Designing a minibinder against YbaB

A phenylalanine near the N-terminus of YbaB, a DNA-binding protein from Micromonosporaceae, marks one end of a largely helical, hydrophobic site. A 76-residue minibinder is modelled against it. Every structure and binding effect described here comes from computation rather than measurement.

Target sequence: MTSGGLPDFRQLTEHLSQLTADMQRTQEEFAAADVYGGSPDGLVRATMRSGKLAALTIDPTAMGQDSTRLAAQVLAAVQDCEVRSAELLMRRTGPMNQAMEKVIGEIASPPR

Starting binder: PSEAERIVRRASRRAERARGPYARAQVILAFQREVRRSRDGHSEADAELIYEFLRRNFGLPPEYAKAFFDELQRPA

Structure prediction before any mutation:
């Protein structure tokens, strides 16, 4: 910590470097993680990986529905999965983005 | 064009495209690496280009831009 002088830019840029490395690792972990979503009736399960649909599983008992109802359940499962995937990404990256903004701001706003 | 001019041009283009703090952080760190890696001594004109980039992109007052530049040139 500097007092009454110029900022310790070495410490700030080292901190920024660590935060970006952590962010890259977090993004790689997110890309590898399976995220699951389900239909309201519980008979359709969607799996997303890297923000893209990777799998659908339909319980055989759902195959007795008419095609319009089944399609609505599939769509709902995919949409649920999309929401959960976006929420996971935000939870994992949001605090790191905030920390990076703070360090960048300290570099740009020298202490009084 | 000098190495400093090339470094500043690349950093400026990257800064214009950077969206969000992660991308901006990568621009800052890449710029730091390129300035430190330059083995040619920076002339007064080269230093002025680097200071101008710092003022435009980080909002540093002139008196702090020199300190930031000096820190970027120190060995790791």
């Amino acid at each position: 910590m500097t007092s009454g002088g110029l900022p310790d830019f070495r410490q700030l840029t080292e901190h920024l470097s660590q935060l970006t490395a952590d962010m890259q690792r977090t993004q790689e972990e997110f890309a590898a993680a399976d995220v699951y979503g389900g239909s309201p009736d519980g008979l359709v399960r969607a799996t997303m990986r890297s923000g893209k649909l990777a799998a659908l599983t339909i319980d055989p008992t759902a195959m007795g529905q008419d095609s319009t109802r089944l399609a609505a359940q599939v769509l709902a499962a995919v949409q649920d999965c999309e929401v959960r995937s976006a929420e996971l990404l935000m939870r994992r990256t949001g605090p790191m983005n905030q920390a990076m903004e703070k360090v960048i701001g300290e570099i740009a706003s020298p202490p009084r | 064009p000098s190495e400093a001019e090339r470094i500043v041009r690349r950093a400026s283009r990257r800064a214009e495209r950077a969206r969000g703090p992660y991308a901006r952080a990568q621009v800052i760190l890449a710029f730091q690496r390129e300035v430190r890696r330059s083995r040619d001594g920076h002339s007064e004109a080269d230093a002025e280009l680097i200071y101008e980039f710092l003022r435009r992109n980080f909002g540093l007052p002139p008196e702090y831009a020199k300190a930031f530049f000096d820190e970027l040139q120190r060995p790791a």

The binder's helix 2 lies along target L16, T20, M100 and I104, while its helix 4 covers that phenylalanine, F9. Each round makes substitutions in the incumbent, the best design so far, and is judged against it.

Round 1. What happens with R24G in helix 2 and P61R in a loop? Prediction: the pair is strongly disfavored by the calculation. Binder R24 rests on target I104 and binder P61 on target P110, but the variant cannot be placed reliably. Glycine may loosen the helix, and losing proline may relax the loop. Neither is kept.

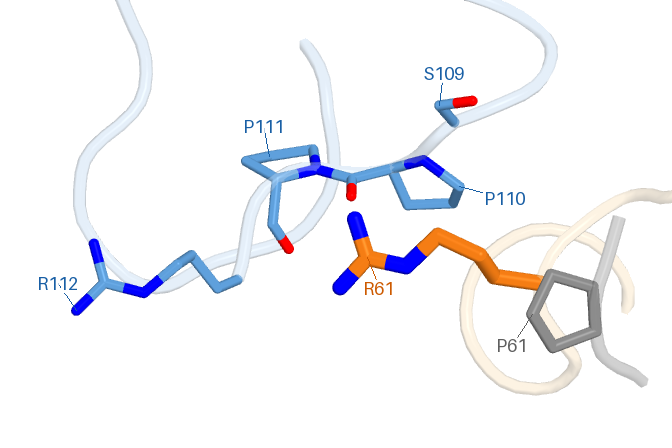
P61R overlaid on the earlier pose, with the old side chain gray, the new one orange and target S109 to R112 blue. These views use one predicted model apiece and draw its polar contacts as dashes; the text counts only contacts that most of the models share.

Round 2. How do P21M in helix 2 and F58K in helix 3 fare? Prediction: the modelled interface deteriorates sharply. Binder P21 sits against target N97, M100 and E101, and binder F58 against target A108. No dependable pose emerges for the variant. Putting charge in place of a hydrophobic ring could be costly, though either change may be responsible.

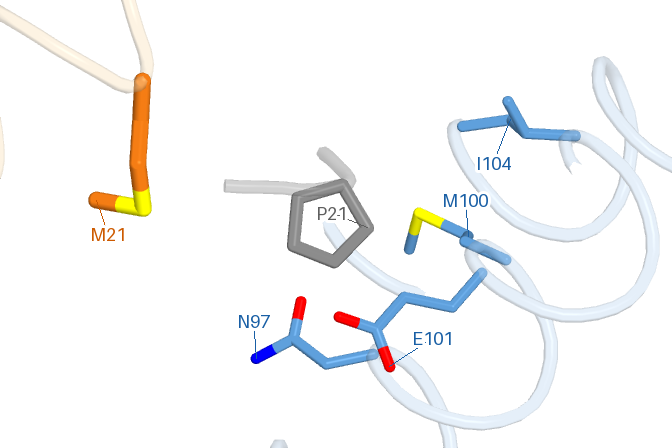
P21M overlaid on the earlier pose, near target N97, M100, E101 and I104.

Round 3. What about Y64R and E71Y, both in helix 4? Prediction: together they are expected to boost binding greatly. Binder Y64 lies on target L6 and P110; arginine instead contacts P7, F9, S109 and P110 and hydrogen-bonds to the backbone of E106, I107 and S109. Carbonyls at a helix end are natural partners for its positive tip. At 71, tyrosine still touches target F9 and R10, but trades glutamate's salt bridge with R10 for a hydrogen bond to T13, as binder Q32 loses its own. The pair becomes part of the incumbent, with the credit undivided.

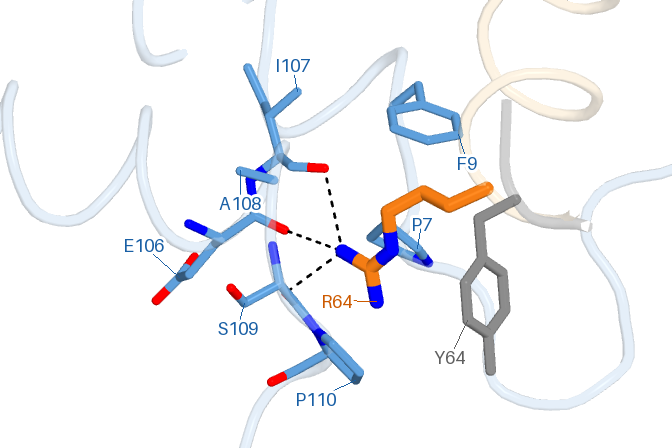
Y64R beside target P7, F9 and E106 to P110.

Round 4. Does the loop substitution H42L matter? Prediction: it is favored by the calculation. Neither side chain makes lasting contact with the target. Elsewhere, binder Y71 and R74 gain target L6, binder A67 moves from L6 to F9, and binder R64 gives up P7 and its bond to S109. These shifts do not clearly explain the gain, but L42 is carried forward.

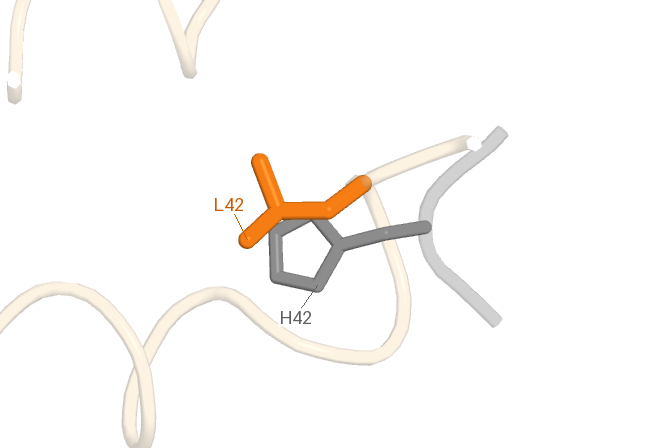
H42L, with no target residue close enough to draw.

Round 5. What does F68Q do in helix 4? Prediction: it should diminish binding severely. Binder F68 nestles against target F9 and T13, whereas glutamine finds no stable partner. The pose shifts, and binder R64 loses its backbone bonds to target E106 and I107. A polar amide seems a poor stand-in for the ring, so F68 stays.

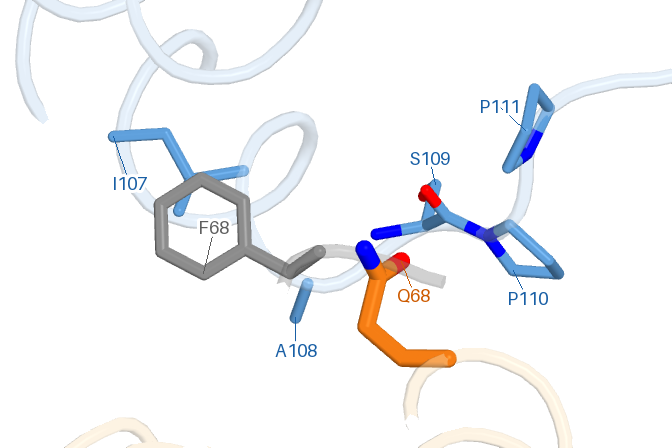
F68Q with the old binder overlaid on the new pose, near target I107 to P111.

Round 6. And F68M, at the same position? Prediction: this is computed to be highly damaging. The model finds no convincing arrangement to replace the ring's contacts with target F9 and T13. Methionine is hydrophobic but flexible, which suggests that a flat, rigid shape matters here as well as greasiness.

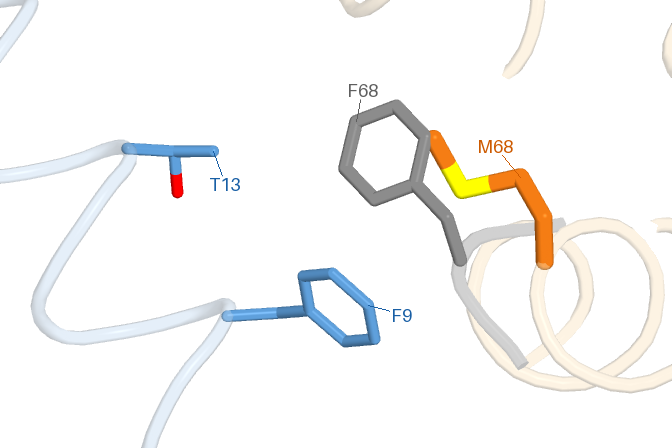
F68M overlaid on the earlier pose, beside target F9 and T13.

Round 7. How does R64M compare? Prediction: the calculation heavily disfavors it. In the incumbent, binder R64 forms a salt bridge with target D8, bonds to the backbone of E106 and I107, and leans on F9, A108 and P110. Methionine offers length without charge or hydrogen-bond donors, plausibly why the variant has no reliable pose.

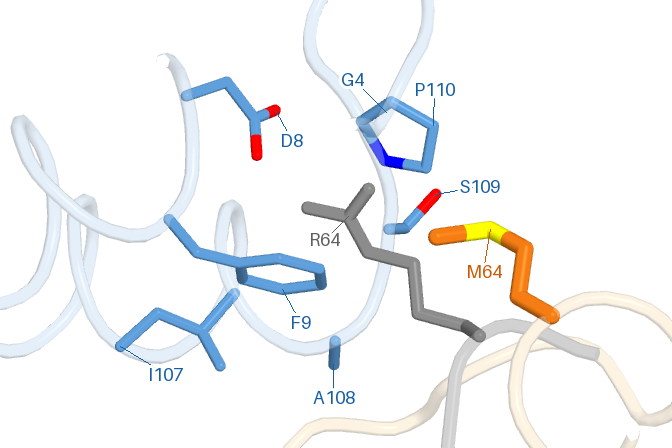
R64M overlaid on the earlier pose, among target D8, F9 and I107 to P110.

Round 8. What follows from D40E in helix 2 and A67G in helix 4? Prediction: both are tolerated, with essentially no change. Binder position 40 has no persistent target contact with either acid. Glycine removes the methyl group that binder A67 sets against target F9, and only grazes L6 and F9. The incumbent stands.

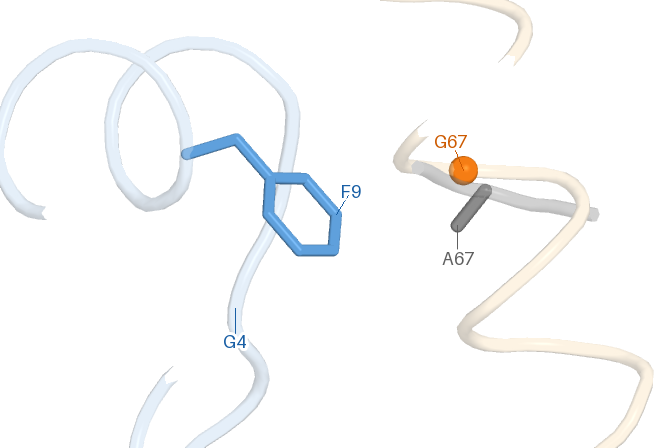
A67G near target G4 and F9.

Round 9. What is the effect of R24K with R64Q? Prediction: the pair should impair binding markedly. Binder position 24 merely brushes target I104 either way. Glutamine at 64 retains target P110 but loses the D8 salt bridge and backbone bonds, while binder A67, F68 and Y71 also shed contacts. The shorter, neutral side chain at 64 is the likelier cause, though it is not tested alone.

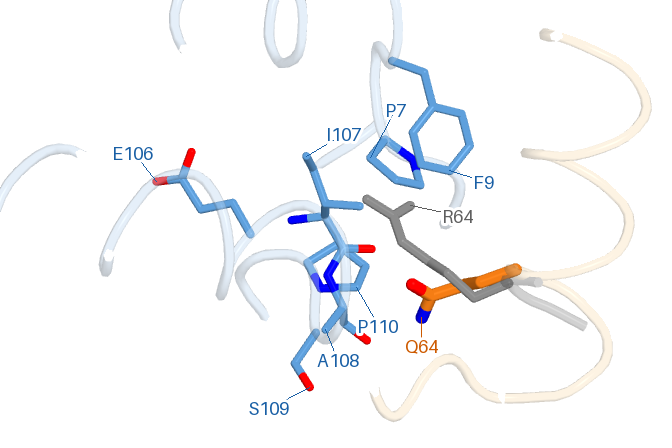
R64Q beside target P7, F9 and E106 to P110.

Round 10. What does A67G do by itself? Prediction: the modelled interface is about as good as before. Packing on target F9 fades to a light touch, so the binder's methyl group apparently contributes little. With nothing gained, alanine stays.

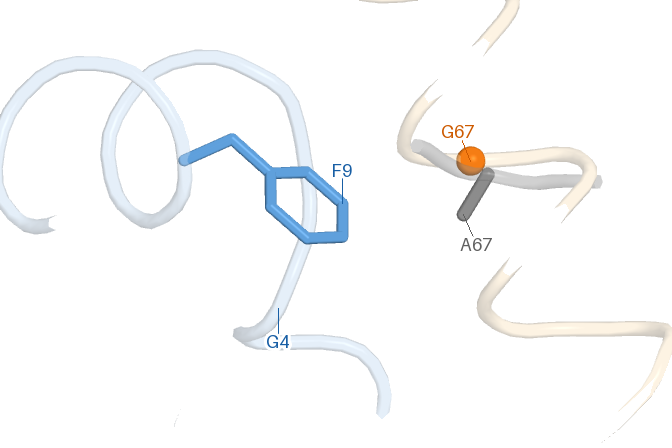
A67G alone, near target G4 and F9.

Round 11. How is L60M received, in the loop before helix 4? Prediction: it is neutral for binding. Both leucine and methionine lie against target I107 and A108, suggesting that this patch accepts either flexible hydrophobic shape. The incumbent keeps leucine.

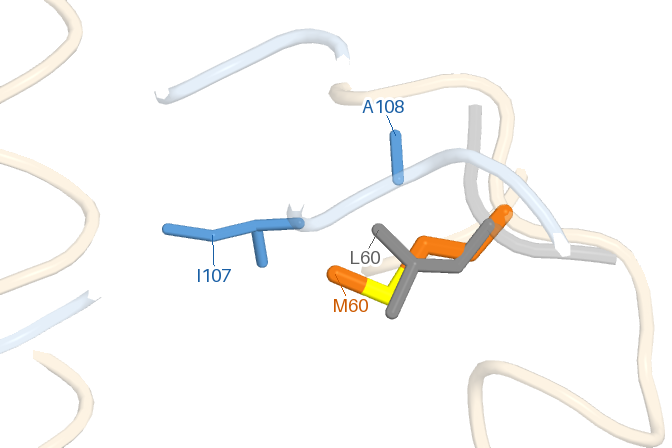
L60M against target I107 and A108.

Round 12. What comes of I28L in helix 2 with R64Y? Prediction: the modelled interface deteriorates. Binder I28 fits against target L16 and I104, while leucine only skims L16 and I107. Tyrosine at 64 covers target L6, P7, F9 and P110, but lacks arginine's salt bridge and backbone bonds. Either loss could matter, and both substitutions are dropped.

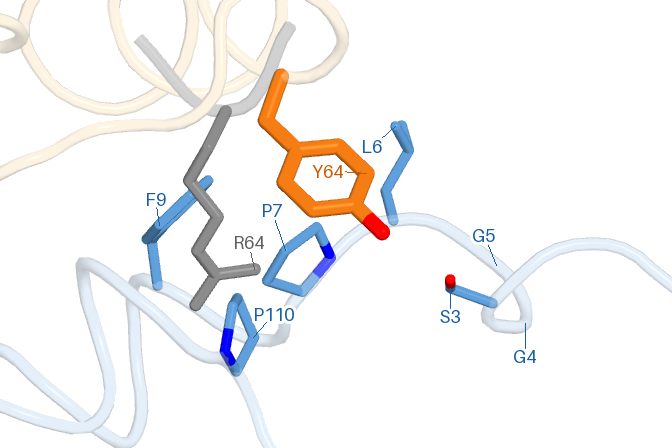
R64Y near target L6, P7, F9 and P110.

Round 13. What about Y71V with R74W in the terminal loop? Prediction: they are expected to be very damaging. Valine still touches target L6, F9 and R10 but cannot supply tyrosine's hydrogen bond to T13. Tryptophan loses the hold that binder R74 has on target L6. The two effects cannot be separated.

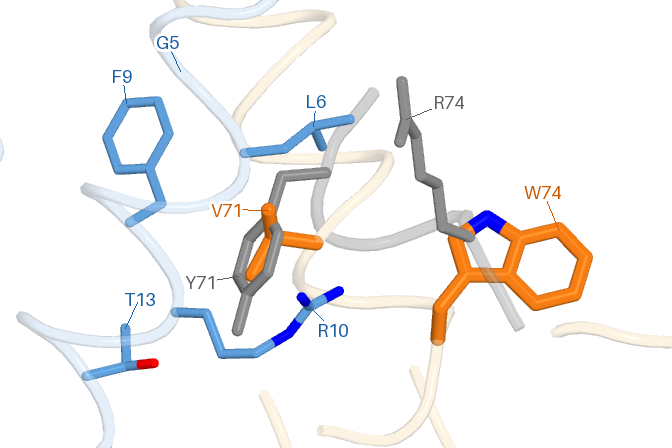
Y71V and R74W near target L6, F9, R10 and T13.

Round 14. How does I28D fare? Prediction: binding is computed to diminish drastically. Isoleucine meets target L16 and I104, and with aspartate the binder cannot be positioned with confidence. Burying a carboxylate between hydrophobic side chains would strip away its water without providing a partner.

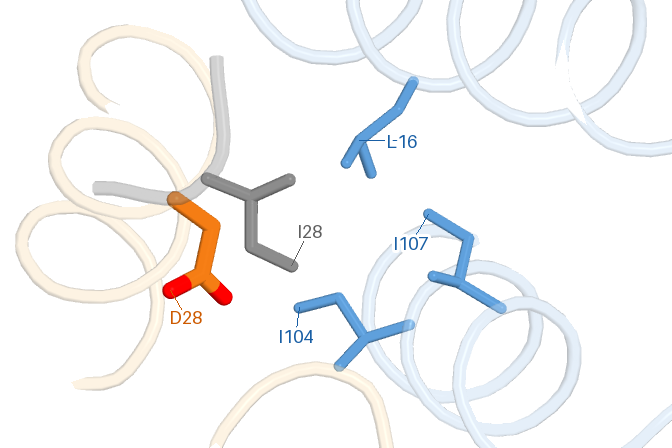
I28D overlaid on the earlier pose, among target L16, I104 and I107.

Round 15. What happens when Y71E restores the starting residue? Prediction: the reversal is strongly disfavored. Glutamate regains the salt bridge with target R10, but loses L6, F9 and the T13 hydrogen bond, and sits near the like charge of D8. The pose also shifts. This isolates position 71, where tyrosine appears to be worth more than the ion pair.

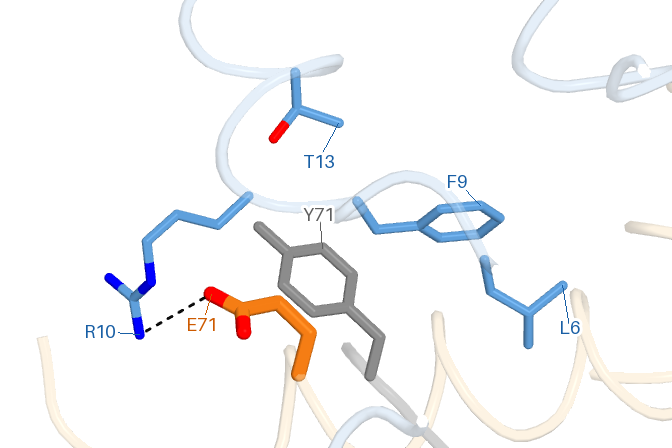
Y71E beside target L6, F9, R10 and T13.

Round 16. Does Q32E in helix 2 make a difference? Prediction: it is tolerated, without real gain or loss. Glutamine and glutamate are similar in shape and both rest on target T13, so the added charge seems unimportant. Q32 remains.

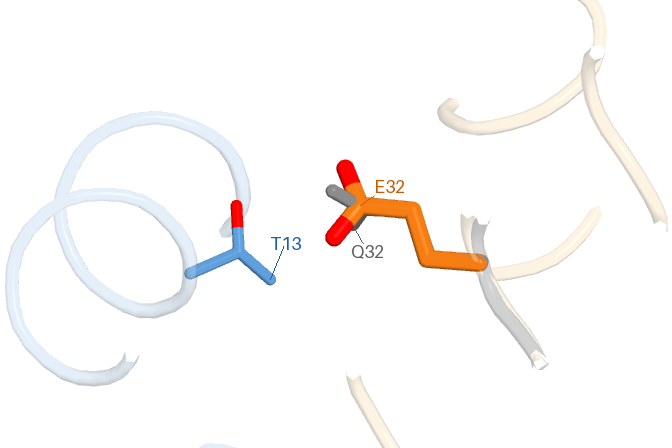
Q32E next to target T13.

Round 17. What do L60I and F68P do together? Prediction: the modelled interface deteriorates badly. Binder L60 contacts target I107 and A108, and binder F68 target F9 and T13, but the variant yields no trustworthy pose. Proline removes the aromatic ring and can disrupt helix 4, making it the main suspect, although isoleucine may contribute.

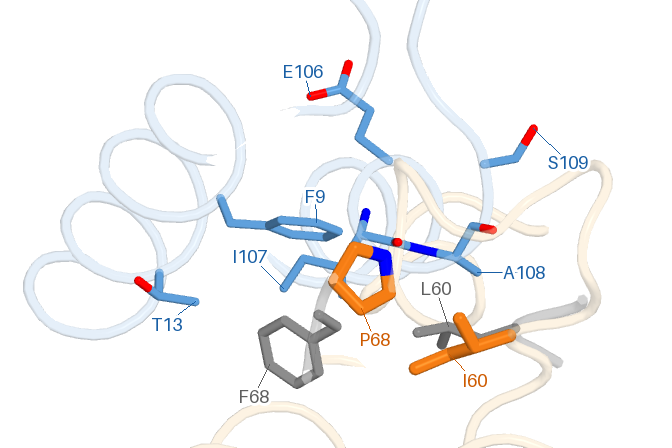
F68P and L60I overlaid on the earlier pose, near target F9, T13, I107 and A108.

Round 18. What is the result of F68E? Prediction: it should greatly impair binding. Glutamate still reaches target F9 but not T13, and binder L60 and R64 both lose target A108. Like the other replacements here, it lacks the broad aromatic face that this spot seems to need.

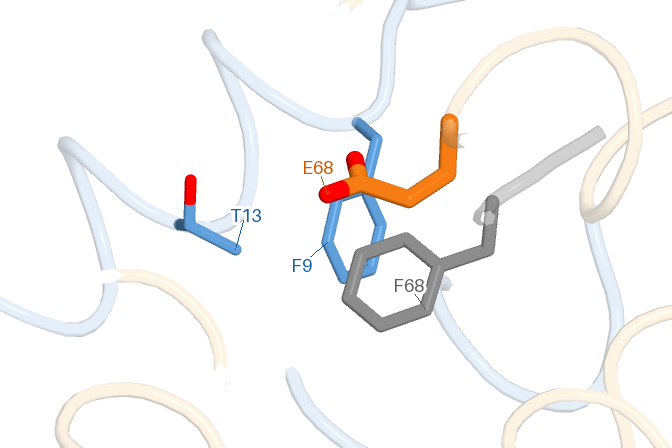
F68E beside target F9 and T13.

Round 19. How do L29M in helix 2 and Y71L fare? Prediction: the calculation disfavors them by a wide margin. Binder L29 lies across target L16, S17 and T20, and binder Y71 spans target L6, F9, R10 and T13. The variant's pose is too uncertain to read. Losing tyrosine's ring and hydroxyl would fit the other results at 71, but methionine's share is unknown.

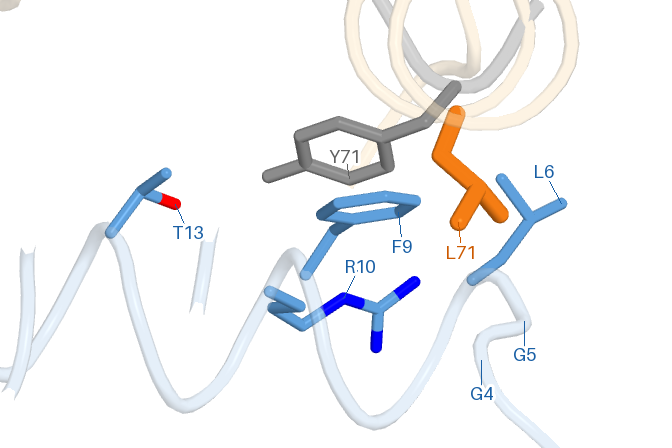
Y71L overlaid on the earlier pose, near target L6, F9, R10 and T13.

The best design overall comes from round 4 and carries H42L, Y64R and E71Y. It has a confidently modelled interface and is predicted to bind far better than the start.

Final binder: PSEAERIVRRASRRAERARGPYARAQVILAFQREVRRSRDGLSEADAELIYEFLRRNFGLPPERAKAFFDYLQRPA

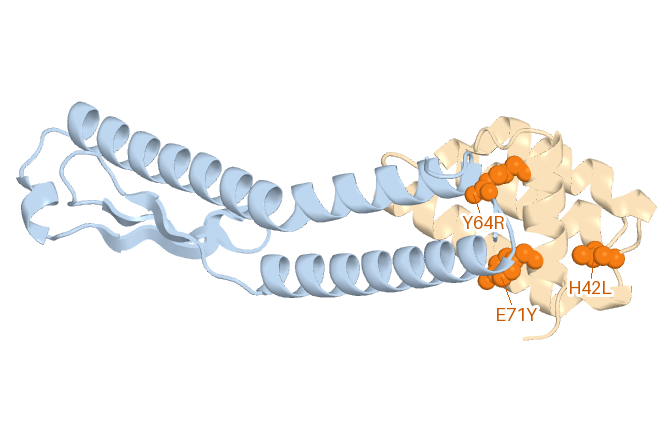
The final complex, with the target pale blue, the binder pale orange and the changed side chains as orange spheres.

For this target, the predictions favor a binder that surrounds F9 from helix 4. That means phenylalanine at binder position 68, tyrosine at 71 to add a hydrogen bond to target T13, and arginine at 64 to link target D8 with the backbone of E106 and I107. On helix 2, they favor hydrophobic isoleucine at 28 against target L16 and I104, with binder P21, Y22, A25 and L29 completing the modelled surface. Leucine at 42 is favored for unclear reasons, and positions 32, 40, 60 and 67 accept conservative changes. They argue against an acid at 28, 68 or 71, against losing either aromatic ring at 68 or 71, and against a neutral side chain at 64.